User: How can a small helical binder cover a surface where aromatic and aliphatic side chains lie among polar and charged ones? The target is the calponin-homology domain of Dictyostelium discoideum gelation factor.

Target: DVQKKTFTGWANNYLKERILKIEDLATSLEDGVLLINLLEIISSKKILKYNKAPKIRMQKIENNNMAVNFIKSEGLKLVGIGAEDIVDSQLKLILGLIWTLILRYQ

Starting 89-residue minibinder: SRLEQLEAIKARHLAKAEEQFKAAPLEDITAAMWNIMQEFYAEVDAYNDAVDDPENPKQEDELIQVGLGALGGFNRRAREMIAEKEAAQ

Folding the sequences together gives this model.
Amino acid sequence: DVQKKTFTGWANNYLKERILKIEDLATSLEDGVLLINLLEIISSKKILKYNKAPKIRMQKIENNNMAVNFIKSEGLKLVGIGAEDIVDSQLKLILGLIWTLILRYQ
Amino acid sequence: SRLEQLEAIKARHLAKAEEQFKAAPLEDITAAMWNIMQEFYAEVDAYNDAVDDPENPKQEDELIQVGLGALGGFNRRAREMIAEKEAAQ
Repeated sequence: DVQKKTFTGWANNYLKERILKIEDLATSLEDGVLLINLLEIISSKKILKYNKAPKIRMQKIENNNMAVNFIKSEGLKLVGIGAEDIVDSQLKLILGLIWTLILRYQ
Repeated sequence: SRLEQLEAIKARHLAKAEEQFKAAPLEDITAAMWNIMQEFYAEVDAYNDAVDDPENPKQEDELIQVGLGALGGFNRRAREMIAEKEAAQ
């Protein structure tokens, strides 16, 4: 899947700055930590008070809500994707979210 | 060559985007570009899966480079078209 590989490559080019890597774009964003790190890097802003080592689903959803809310606060429109979709590895929705970031920050 | 074929696929879909976007309203441009990108990536995947050329074996780096180049091209055109439509409103 060229699109999945391409978008993963885009994100990892930024994440290497913090010695982080997305191994599988479909599942690696589940706990919200990598997505929050990506958002901090591309926006040059900090997202405070997220869980750096979430263990249960609610903590993962809370992290991804913080990520989604941050994206919305940047003035971006997210259509049809929420924190649970990211936790549930909905790849097509995740790809759309990443493209929104690419379009804004590339 | 394989690179030439992948670049031709990119060029065709970018040309399709140009044609579709001339008539498209501002609010439709992002969704239209997303749909064209889906068609592009699907065609590249189909080409890549169907072709076993011993003189041009599959190379992940080449595939990623074409994907990244196309992504940049689609995004740049989408931004330009949005700006053009906004200026016309």

Expert: It has to bury the greasy groups while leaving the polar ones a partner or access to water. All structures and binding changes here are computed predictions, not measurements.

User: Each round's swaps go into the best binder so far, the working design, and are judged against it. The binder's Thr30, in helix 2, rests on target Trp99. Is predicted binding worse or better with Thr30Val?

Expert: Neither; it is about unchanged. Valine also reaches target Leu103, apparently to little effect, so Thr30 stays.

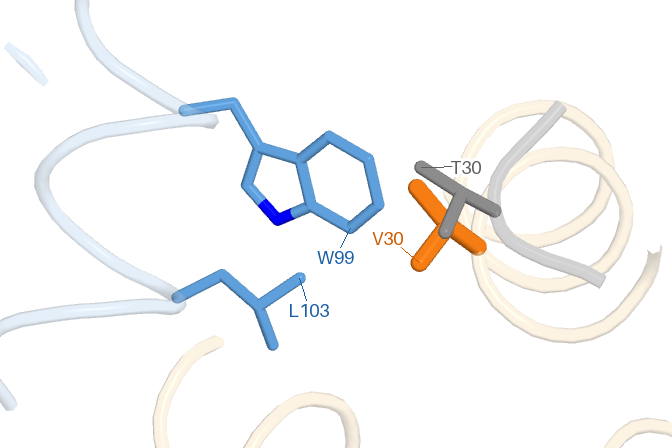
Thr30Val beside target Trp99 and Leu103, with the old side chain gray, the new one orange and target residues blue. The close-ups each come from a single predicted structure, whose polar contacts are dashed; only those that persist from model to model count as bonds in the text.

User: In helix 2, Met37 touches target Phe7 and Trp99, and Tyr41 meets target Val2, Gln3 and Phe7. Would Met37Ala with Tyr41Phe strengthen the grip?

Expert: Yes, the predicted grip strengthens, and both swaps are kept. Ala37 retains only Trp99, while Phe41 adds target Thr6 to tyrosine's contacts. Shedding bulk and a hydroxyl may let the helix settle better, but neither swap can be credited alone.

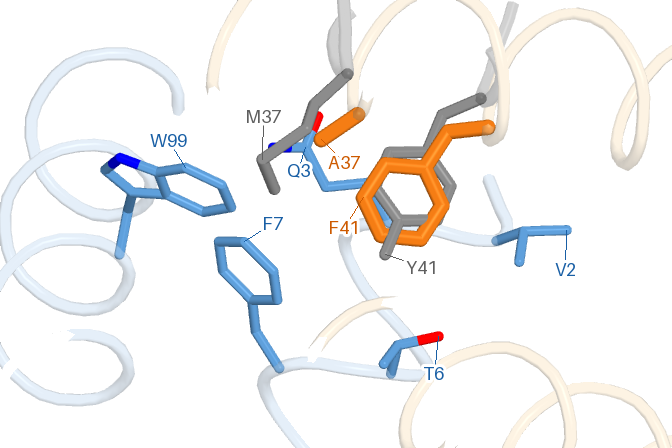
Met37Ala and Tyr41Phe with target Val2, Gln3, Thr6, Phe7 and Trp99.

User: Glu84, in helix 3, has no lasting target contact. Is the Glu84Leu variant a weaker or stronger partner?

Expert: Stronger, the predictions suggest, so it joins the working design. Leucine makes no steady contact either, and the interface does not explain the gain.

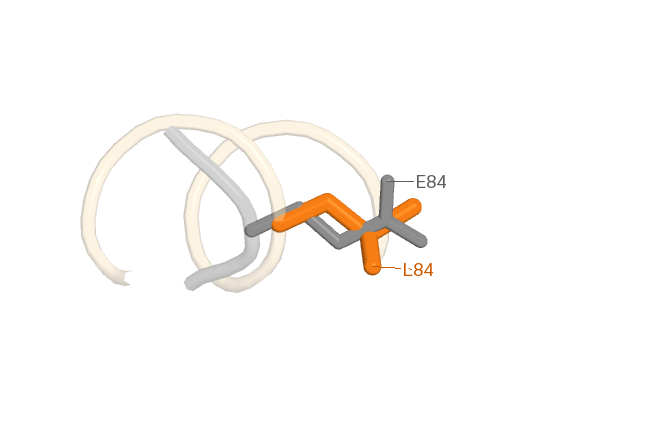
Glu84Leu, with no target residue near enough to draw.

User: Glu60, in helix 3, grazes target Lys5. Is binding worse or better with Glu60Asp?

Expert: Neither, as modelled, and Glu60 stays. Aspartate lies against Lys5 and forms a salt bridge, perhaps gaining only as much as it costs to strip water from the charges.

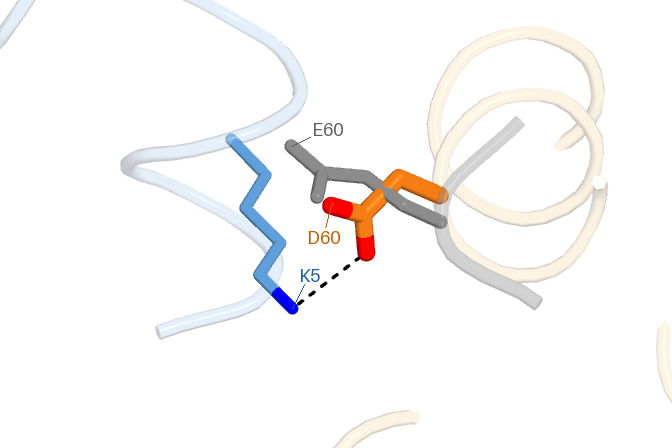
Glu60Asp with target Lys5.

User: Phe41 sits against target Val2, Gln3, Thr6 and Phe7. Would Phe41Ser tighten the binder's hold?

Expert: No, it greatly weakens the predicted hold. Serine only brushes Val2 and Gln3, probably leaving bare the surface that the ring covers.

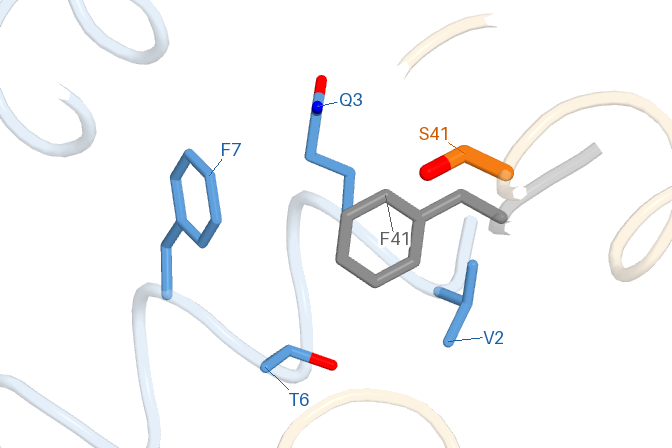
Phe41Ser with target Val2, Gln3, Thr6 and Phe7.

User: Asp45, in helix 2, touches target Val2 and the like-charged Asp1, and hydrogen-bonds to Val2's backbone. Does Asp45Asn make a weaker or stronger partner?

Expert: Apparently neither, by prediction, so Asp45 remains. Asparagine keeps both interactions with Val2 but leaves Asp1, which suggests the charge repulsion costs little.

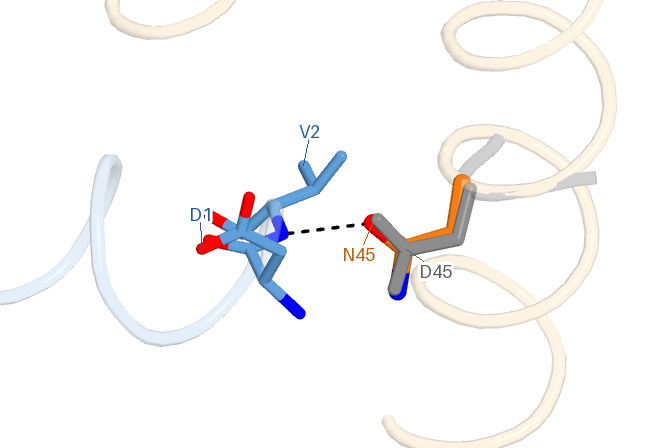
Asp45Asn with target Asp1 and Val2.

User: Back at Phe41, with its contacts to target Val2, Gln3, Thr6 and Phe7, is binding worse or better with Phe41Glu?

Expert: Far worse in the prediction. The binder cannot be placed reliably, so its new contacts are unknown. Burying a carboxylate against Val2 and Phe7 would likely be costly.

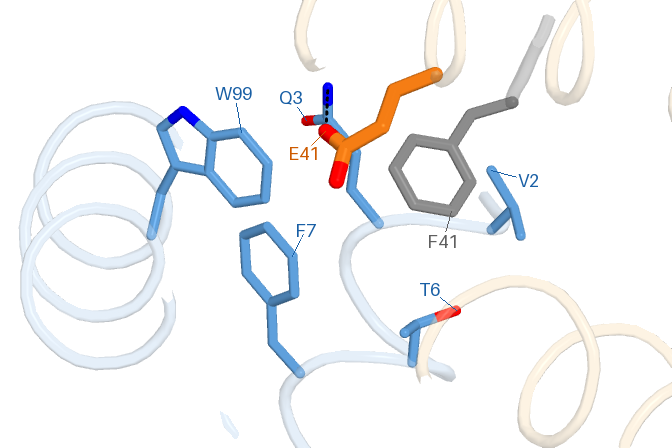
Phe41Glu with target Val2, Gln3, Thr6, Phe7 and Trp99.

User: Would Glu60Met strengthen the grip where glutamate just reaches target Lys5?

Expert: No, the computed grip weakens. Methionine leans on Lys5 but carries no charge. Since aspartate is tolerated here, an acid near that lysine seems useful.

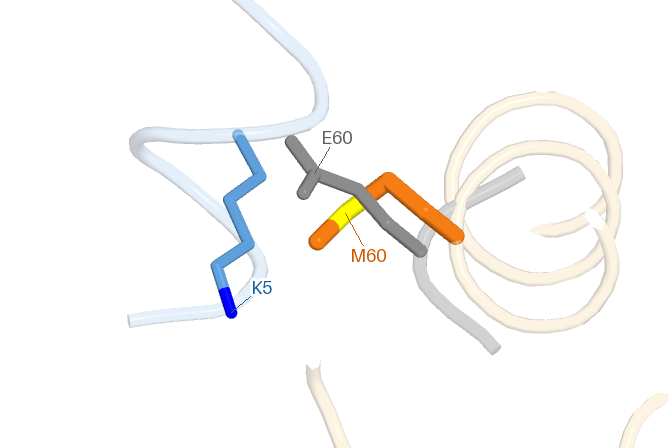
Glu60Met with target Lys5.

User: The binder's Trp34, in helix 2, lies against target Trp99. Is the Trp34Gln variant a weaker or stronger partner?

Expert: Much weaker, as modelled. Glutamine still touches Trp99, but the binder's Met33 loses its contact there. The broad indole probably supports packing that a smaller, polar side chain cannot.

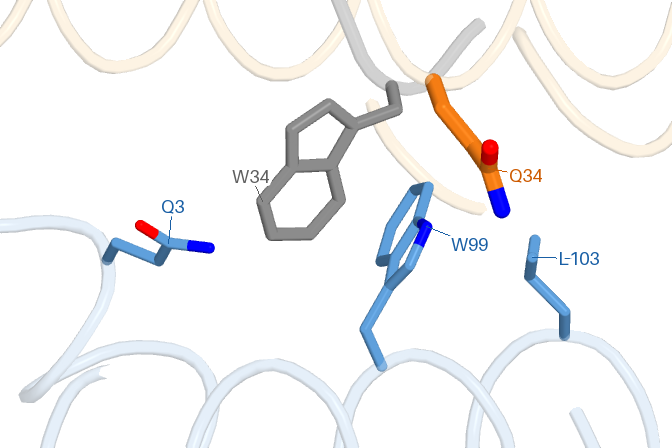
Trp34Gln with target Gln3, Trp99 and Leu103.

User: Leu71, in helix 3, contacts target Phe7, Trp99 and Ile102. Is binding worse or better with Leu71Val?

Expert: Predicted binding is far better, and the swap is carried forward. Valine touches only Trp99. Meanwhile the binder's Trp34 gains target Gly96, and its Ile64 moves from target Lys5 to Thr6 and Gly9. The new shape may let neighbouring residues seat better.

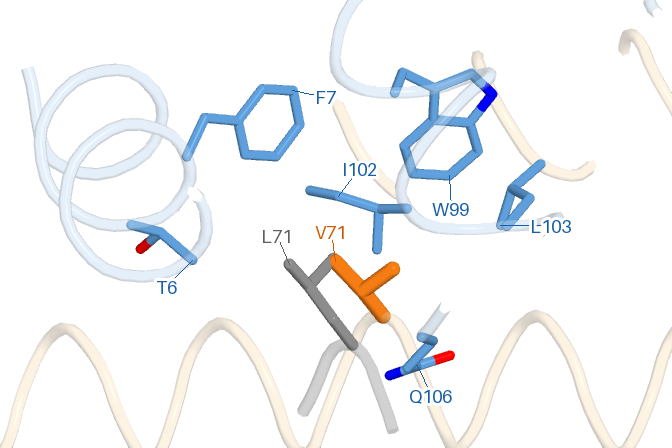
Leu71Val with target Thr6, Phe7, Trp99, Ile102, Leu103 and Gln106.

User: Leu68, also in helix 3, nestles against target Thr6 and Trp10. Would Leu68Pro strengthen binding?

Expert: No, it is expected to weaken binding sharply. Proline merely skims those two and target Gln106, and the binder's Leu63 and Ile64 lose contacts. It likely distorts the helix as well as removing leucine's bulk.

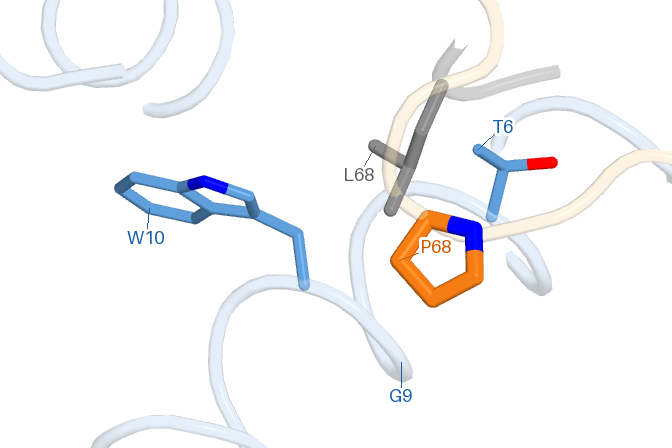
Leu68Pro with target Thr6, Gly9 and Trp10.

User: On the same helix, Glu60 grazes target Lys5 and Leu63 covers target Val2. Do Glu60Ala and Leu63Arg together make a weaker or stronger partner?

Expert: A far weaker one, by prediction. Ala60 has no steady contact, and Arg63 gives up Val2 while bringing positive charge near Lys5. Lost packing, repulsion and the missing acid could all contribute; this round cannot separate them.

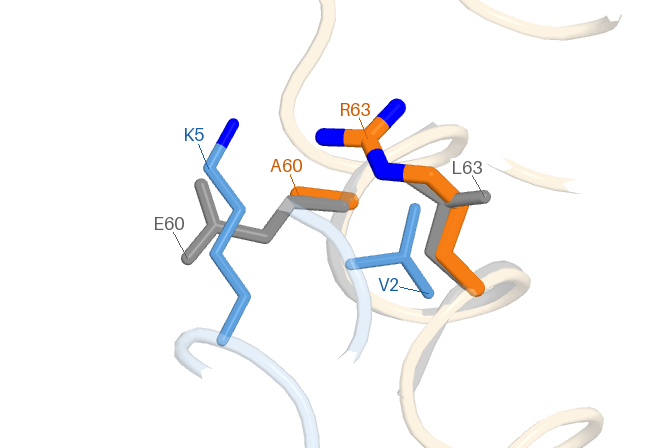
Glu60Ala and Leu63Arg with target Val2 and Lys5.

User: Val71 touches only target Trp99. Is binding worse or better with Val71Ile?

Expert: Neither; computed binding is about level, and valine stays. Isoleucine regains target Phe7 and Ile102, the contacts leucine makes, so shedding them cannot by itself explain valine's advantage. Valine and isoleucine both branch at the beta carbon, a shape that may suit this spot.

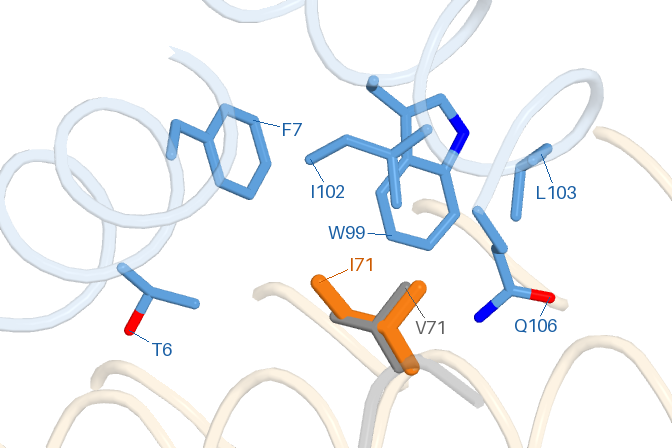
Val71Ile with target Thr6, Phe7, Trp99, Ile102, Leu103 and Gln106.

User: Would Leu68Phe strengthen the grip where leucine meets target Thr6 and Trp10?

Expert: No, the modelled grip is much weaker. The ring keeps Trp10 but loses Thr6, as do the binder's Phe41 and Ile64. Taken with proline, this suggests the site needs leucine's particular size and shape.

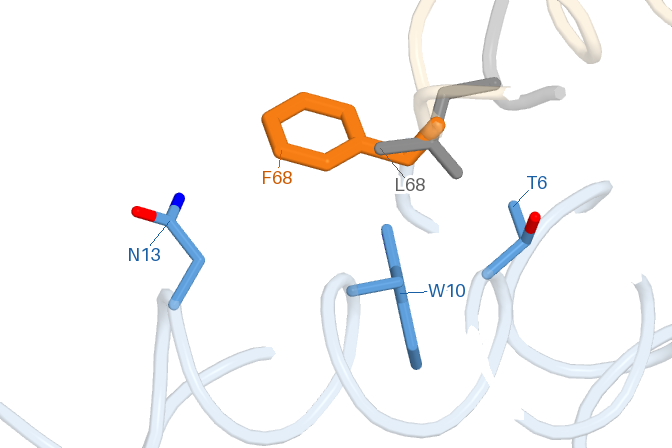
Leu68Phe with target Thr6, Trp10 and Asn13.

User: Asp45 touches target Asp1 and Val2 and bonds to the latter's backbone. Is the Asp45Pro variant a weaker or stronger partner?

Expert: Far weaker, the predictions indicate. Proline still touches Val2 but lacks the hydrogen bond that aspartate and asparagine share, and it may bend helix 2.

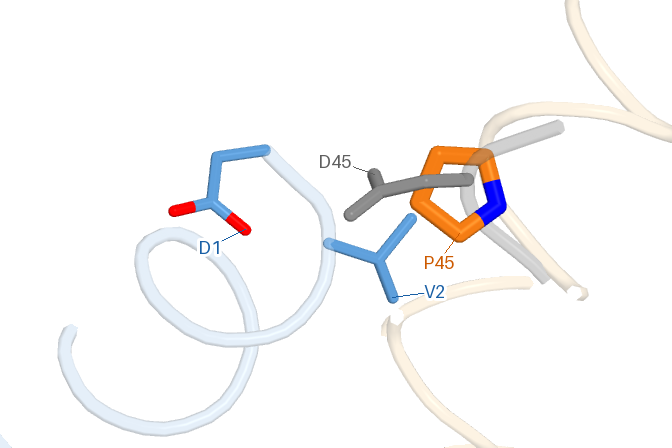
Asp45Pro with target Asp1 and Val2.

User: Gly72, in helix 3, scarcely meets target Gln106. Is binding worse or better with Gly72Arg?

Expert: Neither, as computed, so glycine remains. Arginine only brushes target Trp10 and Gln106, probably staying mostly in water. A salt bridge also appears between the binder's Glu60 and target Lys5, without evident benefit.

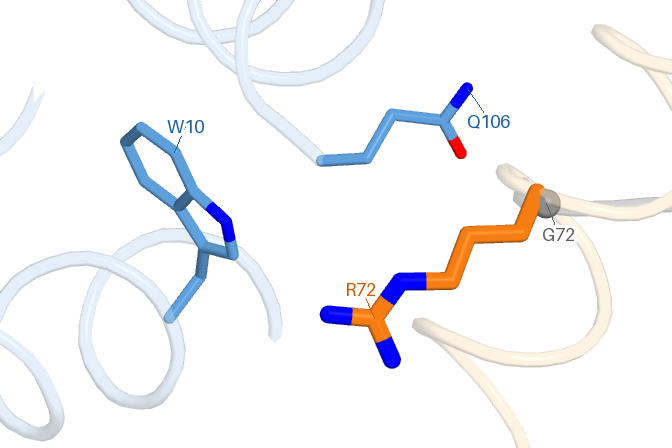
Gly72Arg with target Trp10 and Gln106.

User: Phe41 covers target Val2, Gln3, Thr6 and Phe7, while Asp45 touches target Asp1 and hydrogen-bonds to Val2. Would Phe41Leu with Asp45Val strengthen the hold?

Expert: No, the predicted hold weakens greatly, and the binder shifts position. Leu41 just grazes Val2 and Thr6, and Val45 touches Val2 without the hydrogen bond. Losing the ring, the bond or both could be responsible.

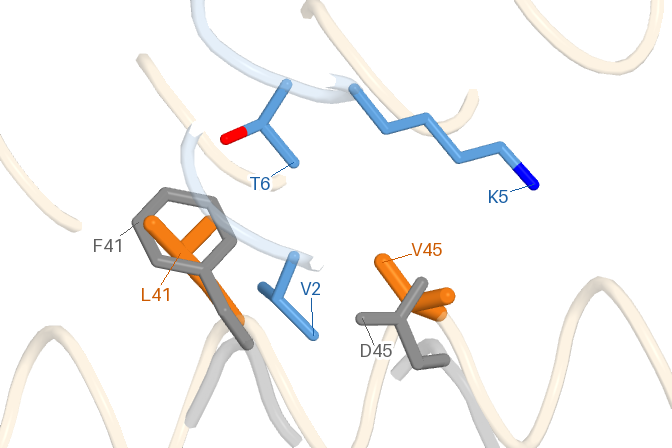
Phe41Leu and Asp45Val with target Val2, Lys5 and Thr6, the old binder laid onto the new pose.

User: With Gly72 hardly reaching target Gln106, does Gly72Asn make a weaker or stronger partner?

Expert: Apparently neither, in the predictions, and the working design stands. Asparagine settles against Gln106, but as with arginine, contact here seems to add little.

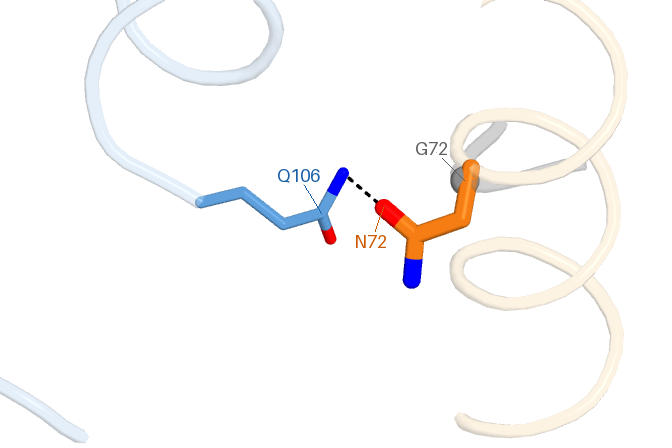
Gly72Asn with target Gln106.

User: Which design comes out best overall?

Expert: The one carrying Met37Ala, Tyr41Phe, Leu71Val and Glu84Leu. It is predicted to bind far better than the start, with a confidently modelled interface.

Its sequence: SRLEQLEAIKARHLAKAEEQFKAAPLEDITAAMWNIAQEFFAEVDAYNDAVDDPENPKQEDELIQVGLGAVGGFNRRAREMIALKEAAQ

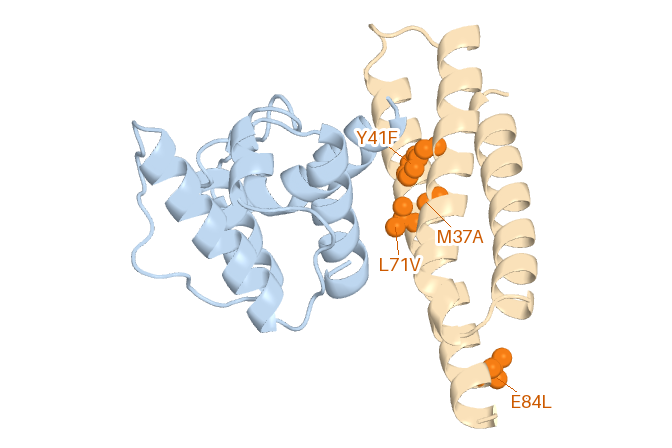
The whole final complex, with the target pale blue, the binder pale orange and side chains that differ from the start as orange spheres.

User: What does this target want from a binder?

Expert: The predictions favor closely fitted nonpolar side chains on two helices. On binder helix 2, that means phenylalanine at 41 over target Val2, Gln3, Thr6 and Phe7, and tryptophan at 34 against target Gly96 and Trp99, flanked by the binder's Met33 and Ala37. Position 45 suits aspartate or asparagine, which hydrogen-bond to the target backbone.

On helix 3, they favor leucine at 68 against target Thr6 and Trp10, valine or isoleucine at 71, an acid at 60 near target Lys5, and probably leucine at 63. The binder's Asn75 and Arg79 bond to target Leu103's backbone, though no swap tests them, and Leu84 helps for reasons the contacts leave open.

They disfavor small or charged residues at 41, glutamine at 34, phenylalanine at 68, proline at 45 or 68, and possibly positive charge near target Lys5. Extra contacts at 30 or 72 bring no predicted gain, so fit appears to matter more than touching more of the target.